# Thioredoxin minibinder: single replacements, one at a time

The target is thioredoxin.

Target sequence: MSQAPLFSSIHRYAIIEINEIQFNDTVLKANCPVLVEFVANWCSPCRLISPTIESLAQEYEDRLTVAKIDHDANPRLIEEYKVYGLPTLIHFKNGQEVPESRREGAITKVKLKDYVDALLESISVS

Starting binder, the first parent sequence: QIIARKLFALLRKKYPYDFEVSLKEDEDGDPYIELDVTFIDKNGKEKRYRFKMYKNFYKDDDDLIEIAEQEVEEMDKHFNQ

This is the structural model for those sequences.
Amino acid sequence: MSQAPLFSSIHRYAIIEINEIQFNDTVLKANCPVLVEFVANWCSPCRLISPTIESLAQEYEDRLTVAKIDHDANPRLIEEYKVYGLPTLIHFKNGQEVPESRREGAITKVKLKDYVDALLESISVS
Amino acid sequence: QIIARKLFALLRKKYPYDFEVSLKEDEDGDPYIELDVTFIDKNGKEKRYRFKMYKNFYKDDDDLIEIAEQEVEEMDKHFNQ
């Protein structure tokens, strides 16, 4: 019937906004790698990187889940993972933070793609 | 090191918060300003934020300093308005 589904079935990407209650099931129990982005609405570097993260989420949608967490609304996660940088990217795989996966600040699209490609290829897992 | 010292001096004059400002390089050799801010908000809760601001993302040092000051201003408005 409709040629232009206006619903999530067209945009199954995307960036999933989650909170502390959803973290275990969405990130730790995920069957695929999860890139977690910690942000805040007032954070201008977070806004600078946002279009690049959205583009990446669409490009990698079948290989990677991208989850966005509001830093100020989720203090237990911030304390547990000691996330003080804004924005901060952390990669999770097999229920664990991947060692050396943290990236802070608004980084270039080139650096971001290199970062994600290396993590998906599991080159840095060992 | 002049950029980090200049930013620190500007921020210290405007806000009573604890600032640490340093010029660093990442593992690729790309320079950035690290701005670490610690303060007690209006509800008595201690807050800490760190901003890594890559120099090549901005036109020049003055542009980076201006954006860094704006970032602290937005933070201040959010927590202490």

Nobody has made or tested any of these binders in the lab; the structures are computed, and every effect on binding is a prediction.

## 1. Glutamate in place of Tyr49

Glutamate in place of Tyr49 yields a binder that, compared to the parent sequence, is predicted to grip the target far less firmly. Tyr49, on the binder's third strand, lay against the target's Trp42, His71 and Leu86 and hydrogen-bonded to its Asp72. With Glu49 the model could not settle on a trustworthy placement. A likely reason is charge: glutamate brings a negative group to a spot beside the target's own negative Asp72. The parent sequence stayed unchanged.

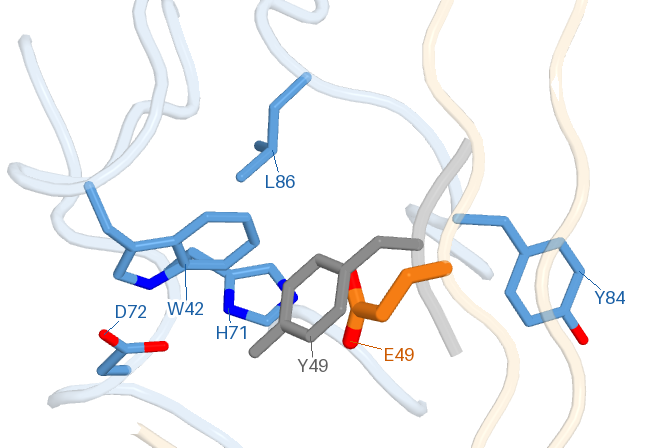
Close-up of glutamate in place of Tyr49, with the old side chain in gray, the new one in orange and the target's Trp42, His71, Asp72, Tyr84 and Leu86 in blue. In every panel, a dashed line is a polar contact in that particular model; the text follows the consensus of the predictions, so the two can differ.

## 2. Isoleucine in place of Tyr49

Isoleucine in place of Tyr49 leaves the design about as good a binder as the parent sequence, by prediction. Ile49 made only light contact with the target's Trp42, His71 and Tyr84, and the hydrogen bond to Asp72 was gone. Those losses suggest a worse result than the one predicted, so the contacts don't explain it. An uncharged side chain at least seems tolerable here. The replacement was not carried forward.

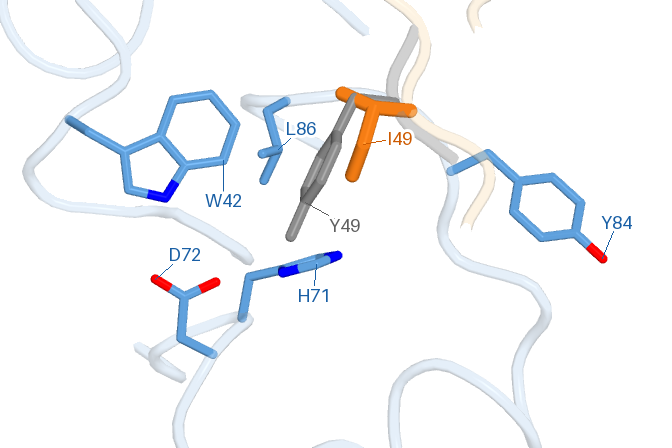
Close-up of isoleucine in place of Tyr49, with the target's Trp42, His71, Asp72, Tyr84 and Leu86.

## 3. Tyrosine in place of Phe57

According to the prediction, tyrosine in place of Phe57 makes the binder worse at holding the target. Phe57 sits in a binder loop, where it nestled against the target's Leu48, Ala106 and Thr108. Tyr57 kept Leu48 and Ala106, lost Thr108, and gained a side-chain hydrogen bond to the backbone of Ile107. The added polar hydroxyl may suit this largely greasy pocket poorly, even with a partner. Phe57 stayed.

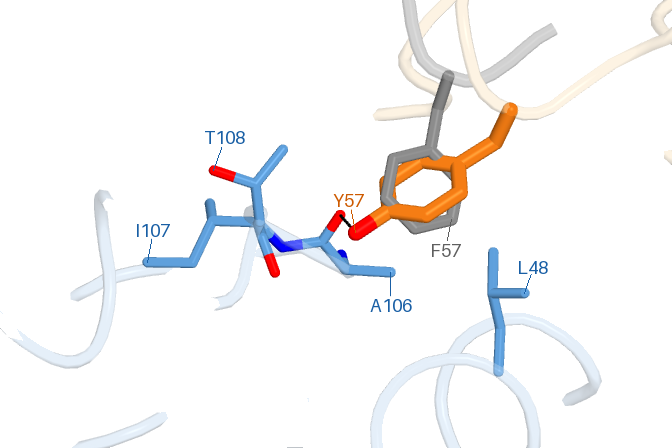
Close-up of tyrosine in place of Phe57, with the target's Leu48, Ala106, Ile107 and Thr108.

## 4. Leucine in place of Met75

Predicted binding after leucine in place of Met75 is about the same. Met75, on the binder's second helix, rested against the target's Trp42, and Leu75 did likewise. Both side chains are greasy and similar in size, which probably explains why the exchange was neutral. The parent sequence kept Met75.

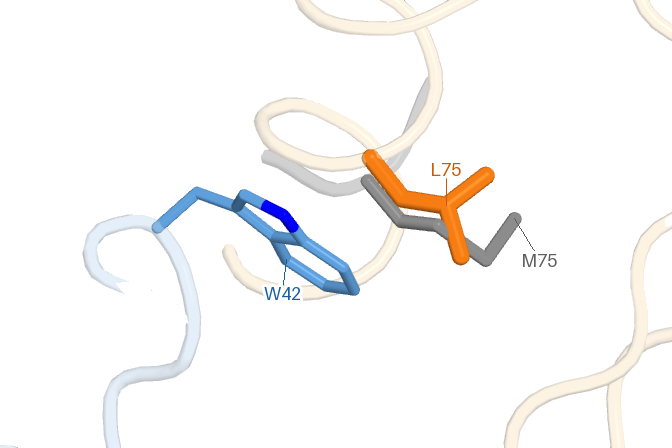
Close-up of leucine in place of Met75, with the target's Trp42.

## 5. Tyrosine in place of Phe79

Tyrosine in place of Phe79 yields a binder that, compared to the parent sequence, is expected to grip the target about as firmly. Phe79, near the end of the second helix, stacked against the target's Trp42. Tyr79 kept that contact and added a hydrogen bond to the target's Asp72. The extra bond brought no predicted gain, perhaps because burying a polar group has a cost of its own. Phe79 stayed.

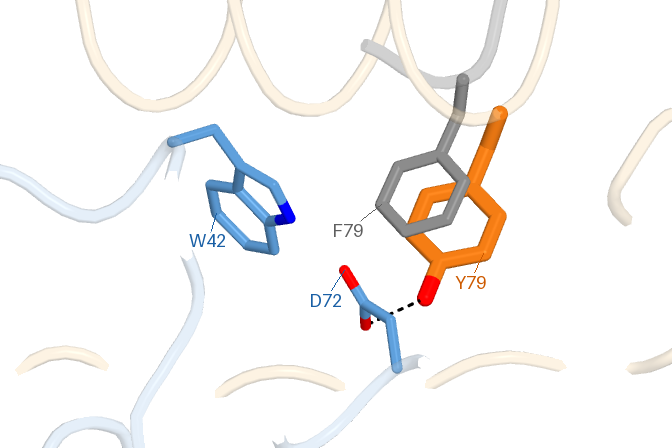
Close-up of tyrosine in place of Phe79, with the target's Trp42 and Asp72.

## 6. Alanine in place of Arg50

Alanine in place of Arg50 leaves the design a weaker binder, by prediction. Arg50 is on the third strand. Its backbone paired with the backbones of the target's Tyr84 and Leu86, while its side chain lay against Tyr84 and formed a salt bridge with Glu104. Ala50 kept only the backbone pairing. The loss of the side chain's reach and positive charge probably accounts for the drop. Arg50 stayed.

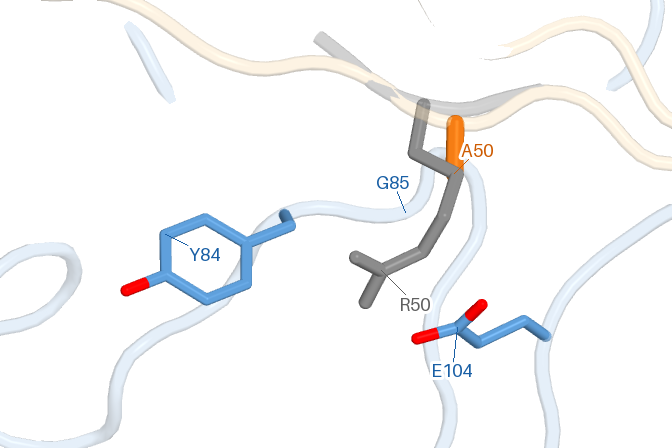
Close-up of alanine in place of Arg50, with the target's Tyr84, Gly85 and Glu104.

## 7. Lysine in place of Glu71

According to the prediction, lysine in place of Glu71 makes the binder far worse at holding the target. Glu71, on the second helix, touched the target's Cys43, Ser44 and Pro45 and hydrogen-bonded to both the side chain and the backbone of Ser44. The model found no reliable placement for the Lys71 binder, so there are no new contacts to compare. A positive charge may simply be unsuited to this spot. Glu71 stayed.

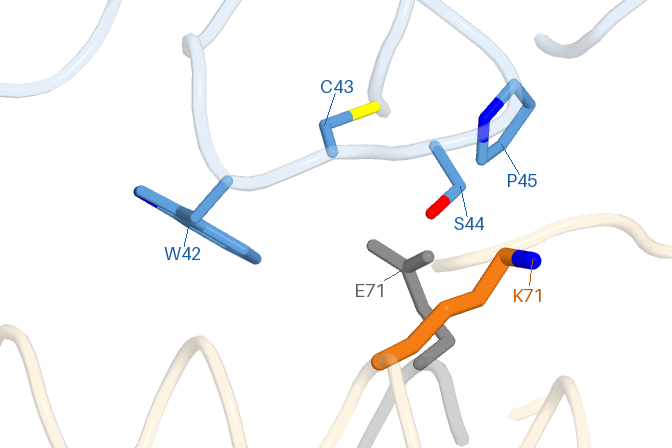
Close-up of lysine in place of Glu71, with the target's Trp42, Cys43, Ser44 and Pro45.

## 8. Asparagine in place of Asp30

Predicted binding after asparagine in place of Asp30 is weaker. Asp30, on the second strand, formed a salt bridge with the target's Lys111, as did the binder's Asp26 and Asp28. Asn30 only brushed Lys111, and Asp28 lost its salt bridge too. Asparagine is similar in size but has no charge, which fits the loss. Asp30 stayed.

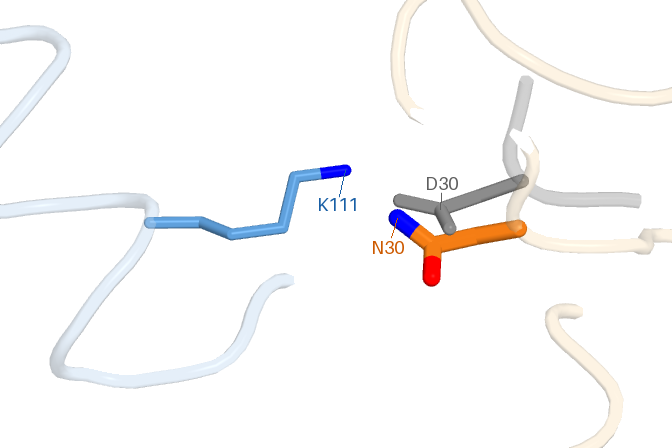
Close-up of asparagine in place of Asp30, with the target's Lys111.

## 9. Arginine in place of Glu27

Arginine in place of Glu27 yields a binder that, compared to the parent sequence, is predicted to hold the target about equally well. Glu27, in a loop, had only slight contact with the target's Arg103. Arg27 formed a salt bridge with the target's Glu100 instead. Target residues of both charges lie within reach, so either sign may find a partner here. Glu27 stayed.

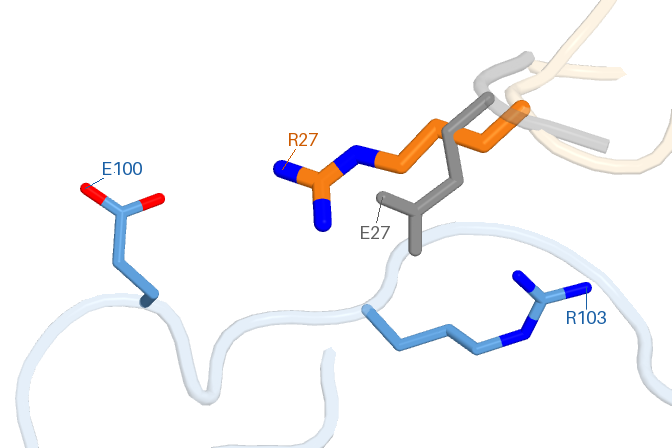
Close-up of arginine in place of Glu27, with the target's Glu100 and Arg103.

## 10. Glutamine in place of Arg50

Glutamine in place of Arg50 leaves the design a weaker binder, according to the model. Gln50 preserved the backbone pairing with the target's Tyr84 and Leu86 and the contact with Tyr84, but not the salt bridge with Glu104. The binder's Lys52 picked up a salt bridge to Glu104, evidently without making up the difference. Glutamine is polar but uncharged, so the missing charge is the likely cause. Arg50 stayed.

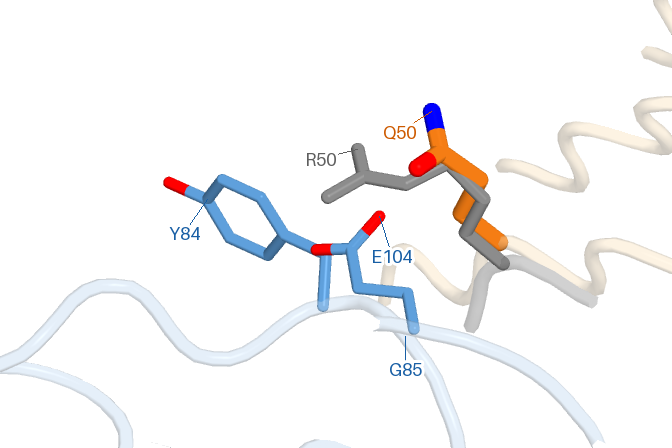
Close-up of glutamine in place of Arg50, with the target's Tyr84, Gly85 and Glu104.

## 11. Isoleucine in place of Arg50

According to the prediction, isoleucine in place of Arg50 makes the binder worse at holding the target. Ile50 kept the backbone pairing and still lay against the target's Tyr84; only the salt bridge with Glu104 disappeared. A greasy side chain can cover Tyr84 but cannot answer the charge on Glu104, which probably explains the result. Arg50 stayed.

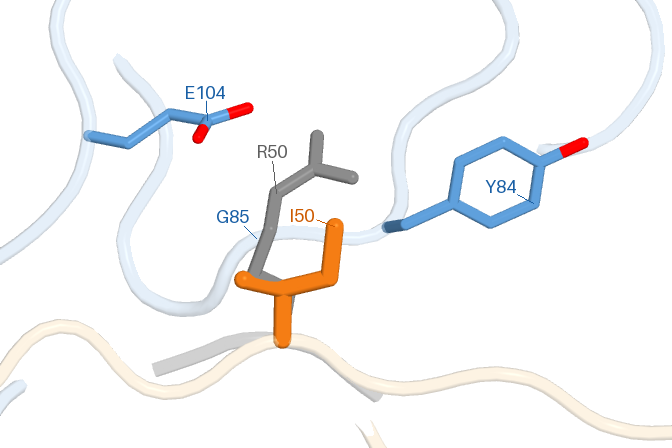
Close-up of isoleucine in place of Arg50, with the target's Tyr84, Gly85 and Glu104.

## 12. Valine in place of Tyr58

Predicted binding after valine in place of Tyr58 is weaker. Tyr58, in the loop beside Phe57, made only marginal contact with the target's Leu48, and Val58 made no lasting contact at all. Changes appeared elsewhere: Phe51 moved from the target's Trp42 to Pro45, Tyr49 lost His71, and Arg50 lost its backbone pairing with Leu86. Lys52 gained backbone pairing with Ala106, and Tyr54 now touched Lys111. The smaller side chain may have disturbed its neighbors, though the contacts can't prove it. Tyr58 stayed.

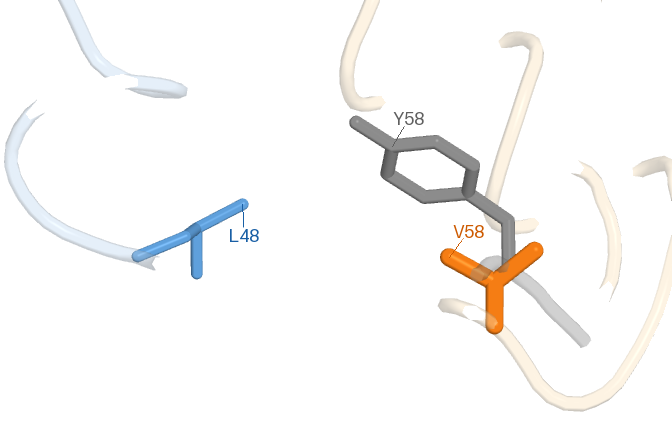
Close-up of valine in place of Tyr58, with the target's Leu48.

## 13. Phenylalanine in place of Arg50

Phenylalanine in place of Arg50 yields a binder that, compared to the parent sequence, is predicted to grip the target less firmly. Phe50 covered the target's Tyr84, Gly85 and Glu104, but its backbone paired only with Tyr84, no longer with Leu86. The binder's Arg48 also lost its contact with Tyr84. An aromatic ring adds surface but leaves the charge of Glu104 unpaired, a plausible reason for the drop. Arg50 stayed.

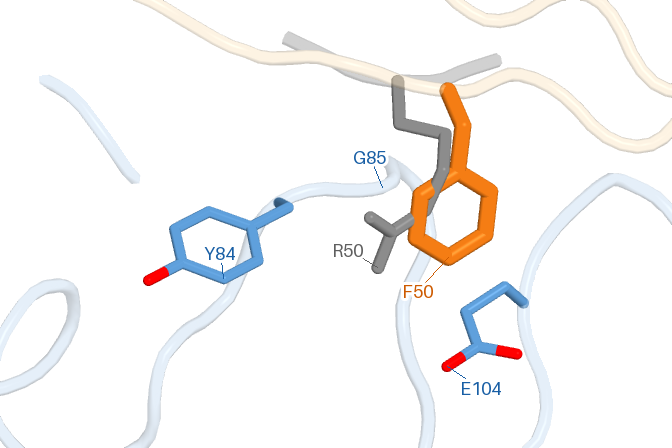
Close-up of phenylalanine in place of Arg50, with the target's Tyr84, Gly85 and Glu104.

## 14. Asparagine in place of Glu71

Asparagine in place of Glu71 leaves the design a far stronger binder, by prediction. Asn71 kept the side-chain hydrogen bond to the backbone of the target's Ser44, while the other contacts of Glu71 dropped away. Nearby, the binder's Phe51 gained contact with Cys43. A neutral, polar side chain may suit this spot better than a charged one, but the contact changes alone don't explain so large a gain. Asn71 became part of the parent sequence.

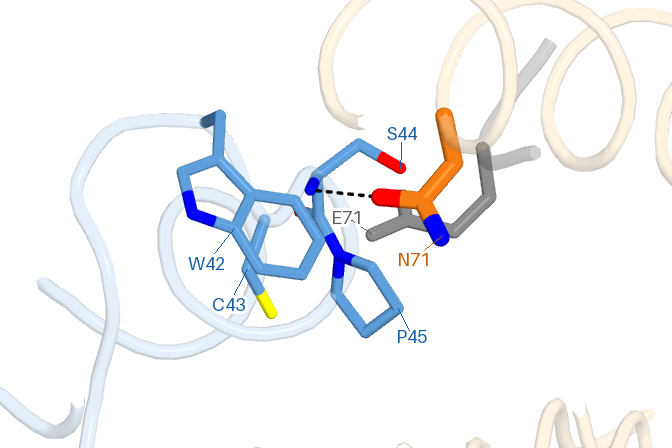
Close-up of asparagine in place of Glu71, with the target's Trp42, Cys43, Ser44 and Pro45.

## 15. Leucine in place of Phe51

According to the prediction, leucine in place of Phe51 makes the binder no better or worse, to any clear degree, at holding the target. Phe51, on the third strand, now touched the target's Trp42, Cys43, Pro45 and Leu86; Leu51 kept only Leu86. Asn71 gained a hydrogen bond to the backbone of Trp42, while the binder's His78 lost its bond to Asp72. Leucine is still greasy, which may be enough here. Phe51 stayed.

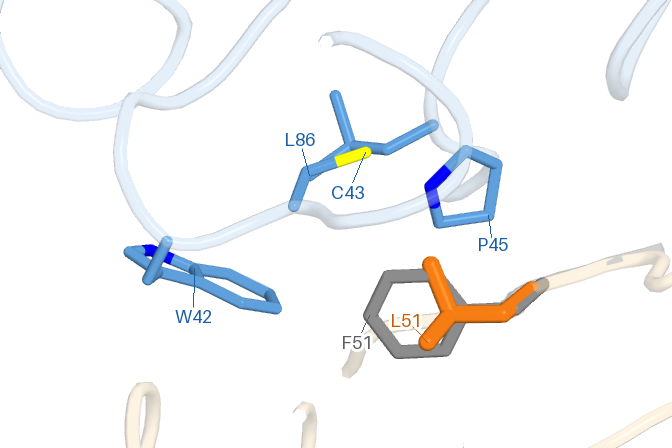
Close-up of leucine in place of Phe51, with the target's Trp42, Cys43, Pro45 and Leu86.

## 16. Tyrosine in place of Phe57, now alongside Asn71

Predicted binding after tyrosine in place of Phe57 is weaker in this parent sequence too. Tyr57 kept the target's Leu48, Ala106 and Ile107 but lost Thr108. Its side chain hydrogen-bonded to Thr52 and to the backbone of Leu48. Elsewhere, the binder's Asp30 came to rest on Lys111 and its Tyr54 on Ile107. Again, new hydrogen bonds did not offset the change, consistent with a pocket that prefers a purely greasy ring. Phe57 stayed.

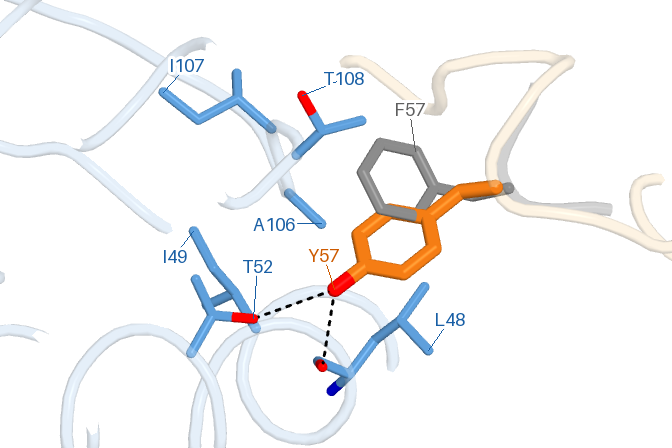
Close-up of tyrosine in place of Phe57, with the target's Leu48, Ile49, Thr52, Ala106, Ile107 and Thr108.

## 17. Glutamate in place of Gln70

Glutamate in place of Gln70 yields a binder that, compared to the parent sequence, is predicted to grip the target more firmly. Gln70, on the second helix, had no lasting contact with the target. Glu70 formed a salt bridge with the target's Arg47, and this pairing of opposite charges is the likeliest reason for the gain. Around it, Tyr54 gained Ile107 and Lys111, Phe57 exchanged Thr108 for Ile49, and Phe51 lost Cys43. Glu70 joined Asn71 in the parent sequence.

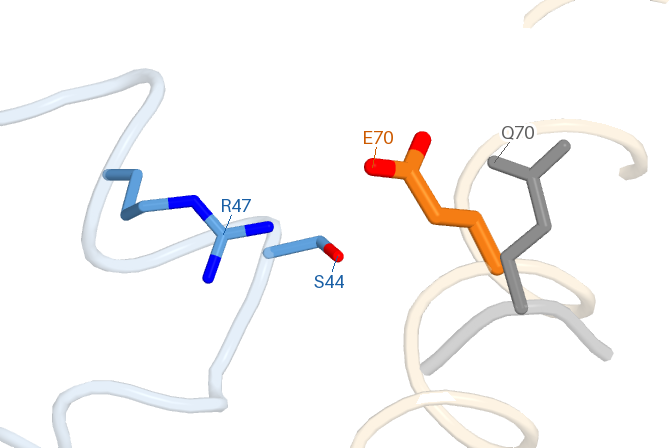
Close-up of glutamate in place of Gln70, with the target's Ser44 and Arg47.

## 18. Methionine in place of Ile67

Methionine in place of Ile67 leaves the design a weaker binder, by prediction. Ile67, on the second helix, rested against the target's Leu48; Met67 touched Ser44 instead. The binder's Tyr58 moved onto Leu48, and Phe57 traded Ile49 for Thr108. Exchanging a greasy neighbor for a polar one may be part of the cost. Ile67 stayed.

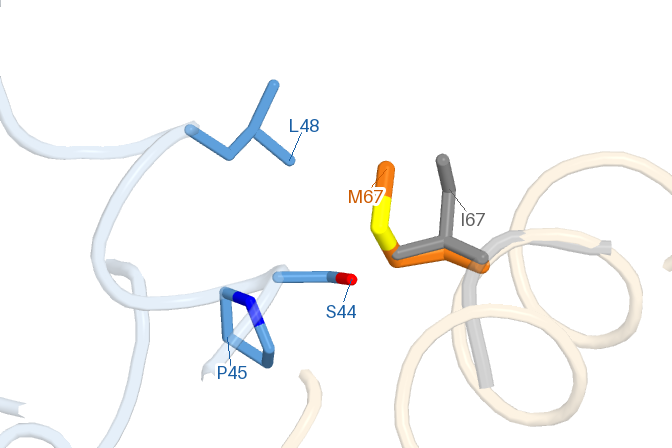
Close-up of methionine in place of Ile67, with the target's Ser44, Pro45 and Leu48.

## 19. Leucine in place of Arg50

According to the prediction, leucine in place of Arg50 makes the binder worse at holding the target. Leu50 kept the backbone pairing with the target's Tyr84 and Leu86, but its side chain lost both Tyr84 and the salt bridge with Glu104. Lys52 again formed a salt bridge with Glu104, and again that did not appear to compensate. The missing positive charge at position 50 is the probable reason. Arg50 stayed.

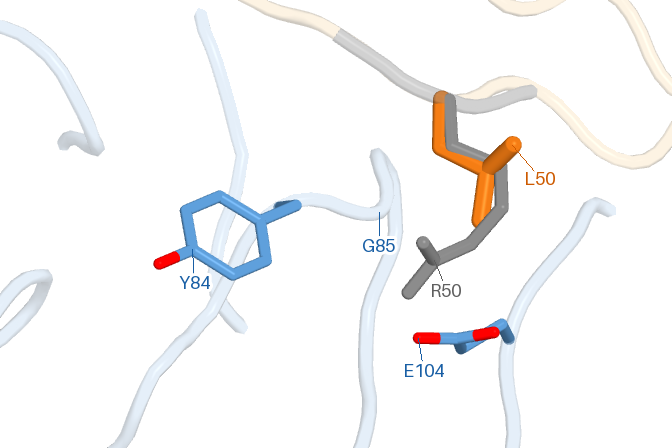
Close-up of leucine in place of Arg50, with the target's Tyr84, Gly85 and Glu104.

## Where the sequence ended up

The best design overall carries two replacements, asparagine for Glu71 and glutamate for Gln70, and is predicted to bind far more strongly than the starting binder.

Final sequence: QIIARKLFALLRKKYPYDFEVSLKEDEDGDPYIELDVTFIDKNGKEKRYRFKMYKNFYKDDDDLIEIAEENVEEMDKHFNQ

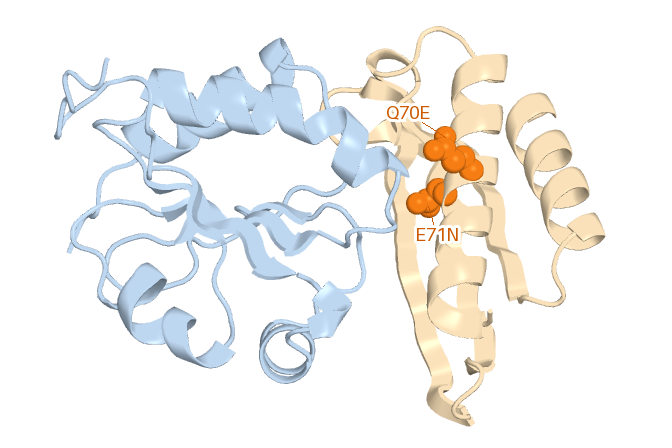
The whole final complex, with the target in pale blue, the binder in pale orange and the side chains that differ from the start as orange spheres.

## What this target wants from a binder

The predictions favor matching charge where thioredoxin offers it. Position 50 wants arginine, facing Glu104: alanine, glutamine, isoleucine, phenylalanine and leucine were all predicted to be worse, even when contact with Tyr84 survived. Position 30 favors aspartate, facing Lys111, and position 70 favors glutamate, facing Arg47. Position 27 looks indifferent to the sign of its charge.

Position 71, beside Ser44, favors a neutral, polar asparagine over glutamate, and lysine there looks especially harmful. Why asparagine helps so much remains unclear.

Around Leu48 and Ala106, position 57 favors phenylalanine; tyrosine was predicted to be worse in two different parent sequences. Position 67 favors isoleucine over methionine, and position 58 favors tyrosine over valine, though that reason is less certain.

Near Trp42, the predictions leave more freedom. Leucine did about as well as methionine at position 75 and as phenylalanine at position 51, and tyrosine matched phenylalanine at position 79. Position 49 accepts tyrosine or isoleucine, but glutamate, close to Asp72, is best avoided.

More broadly, an extra hydrogen bond or a new contact did not reliably bring a predicted gain. What each side chain gives up matters as well.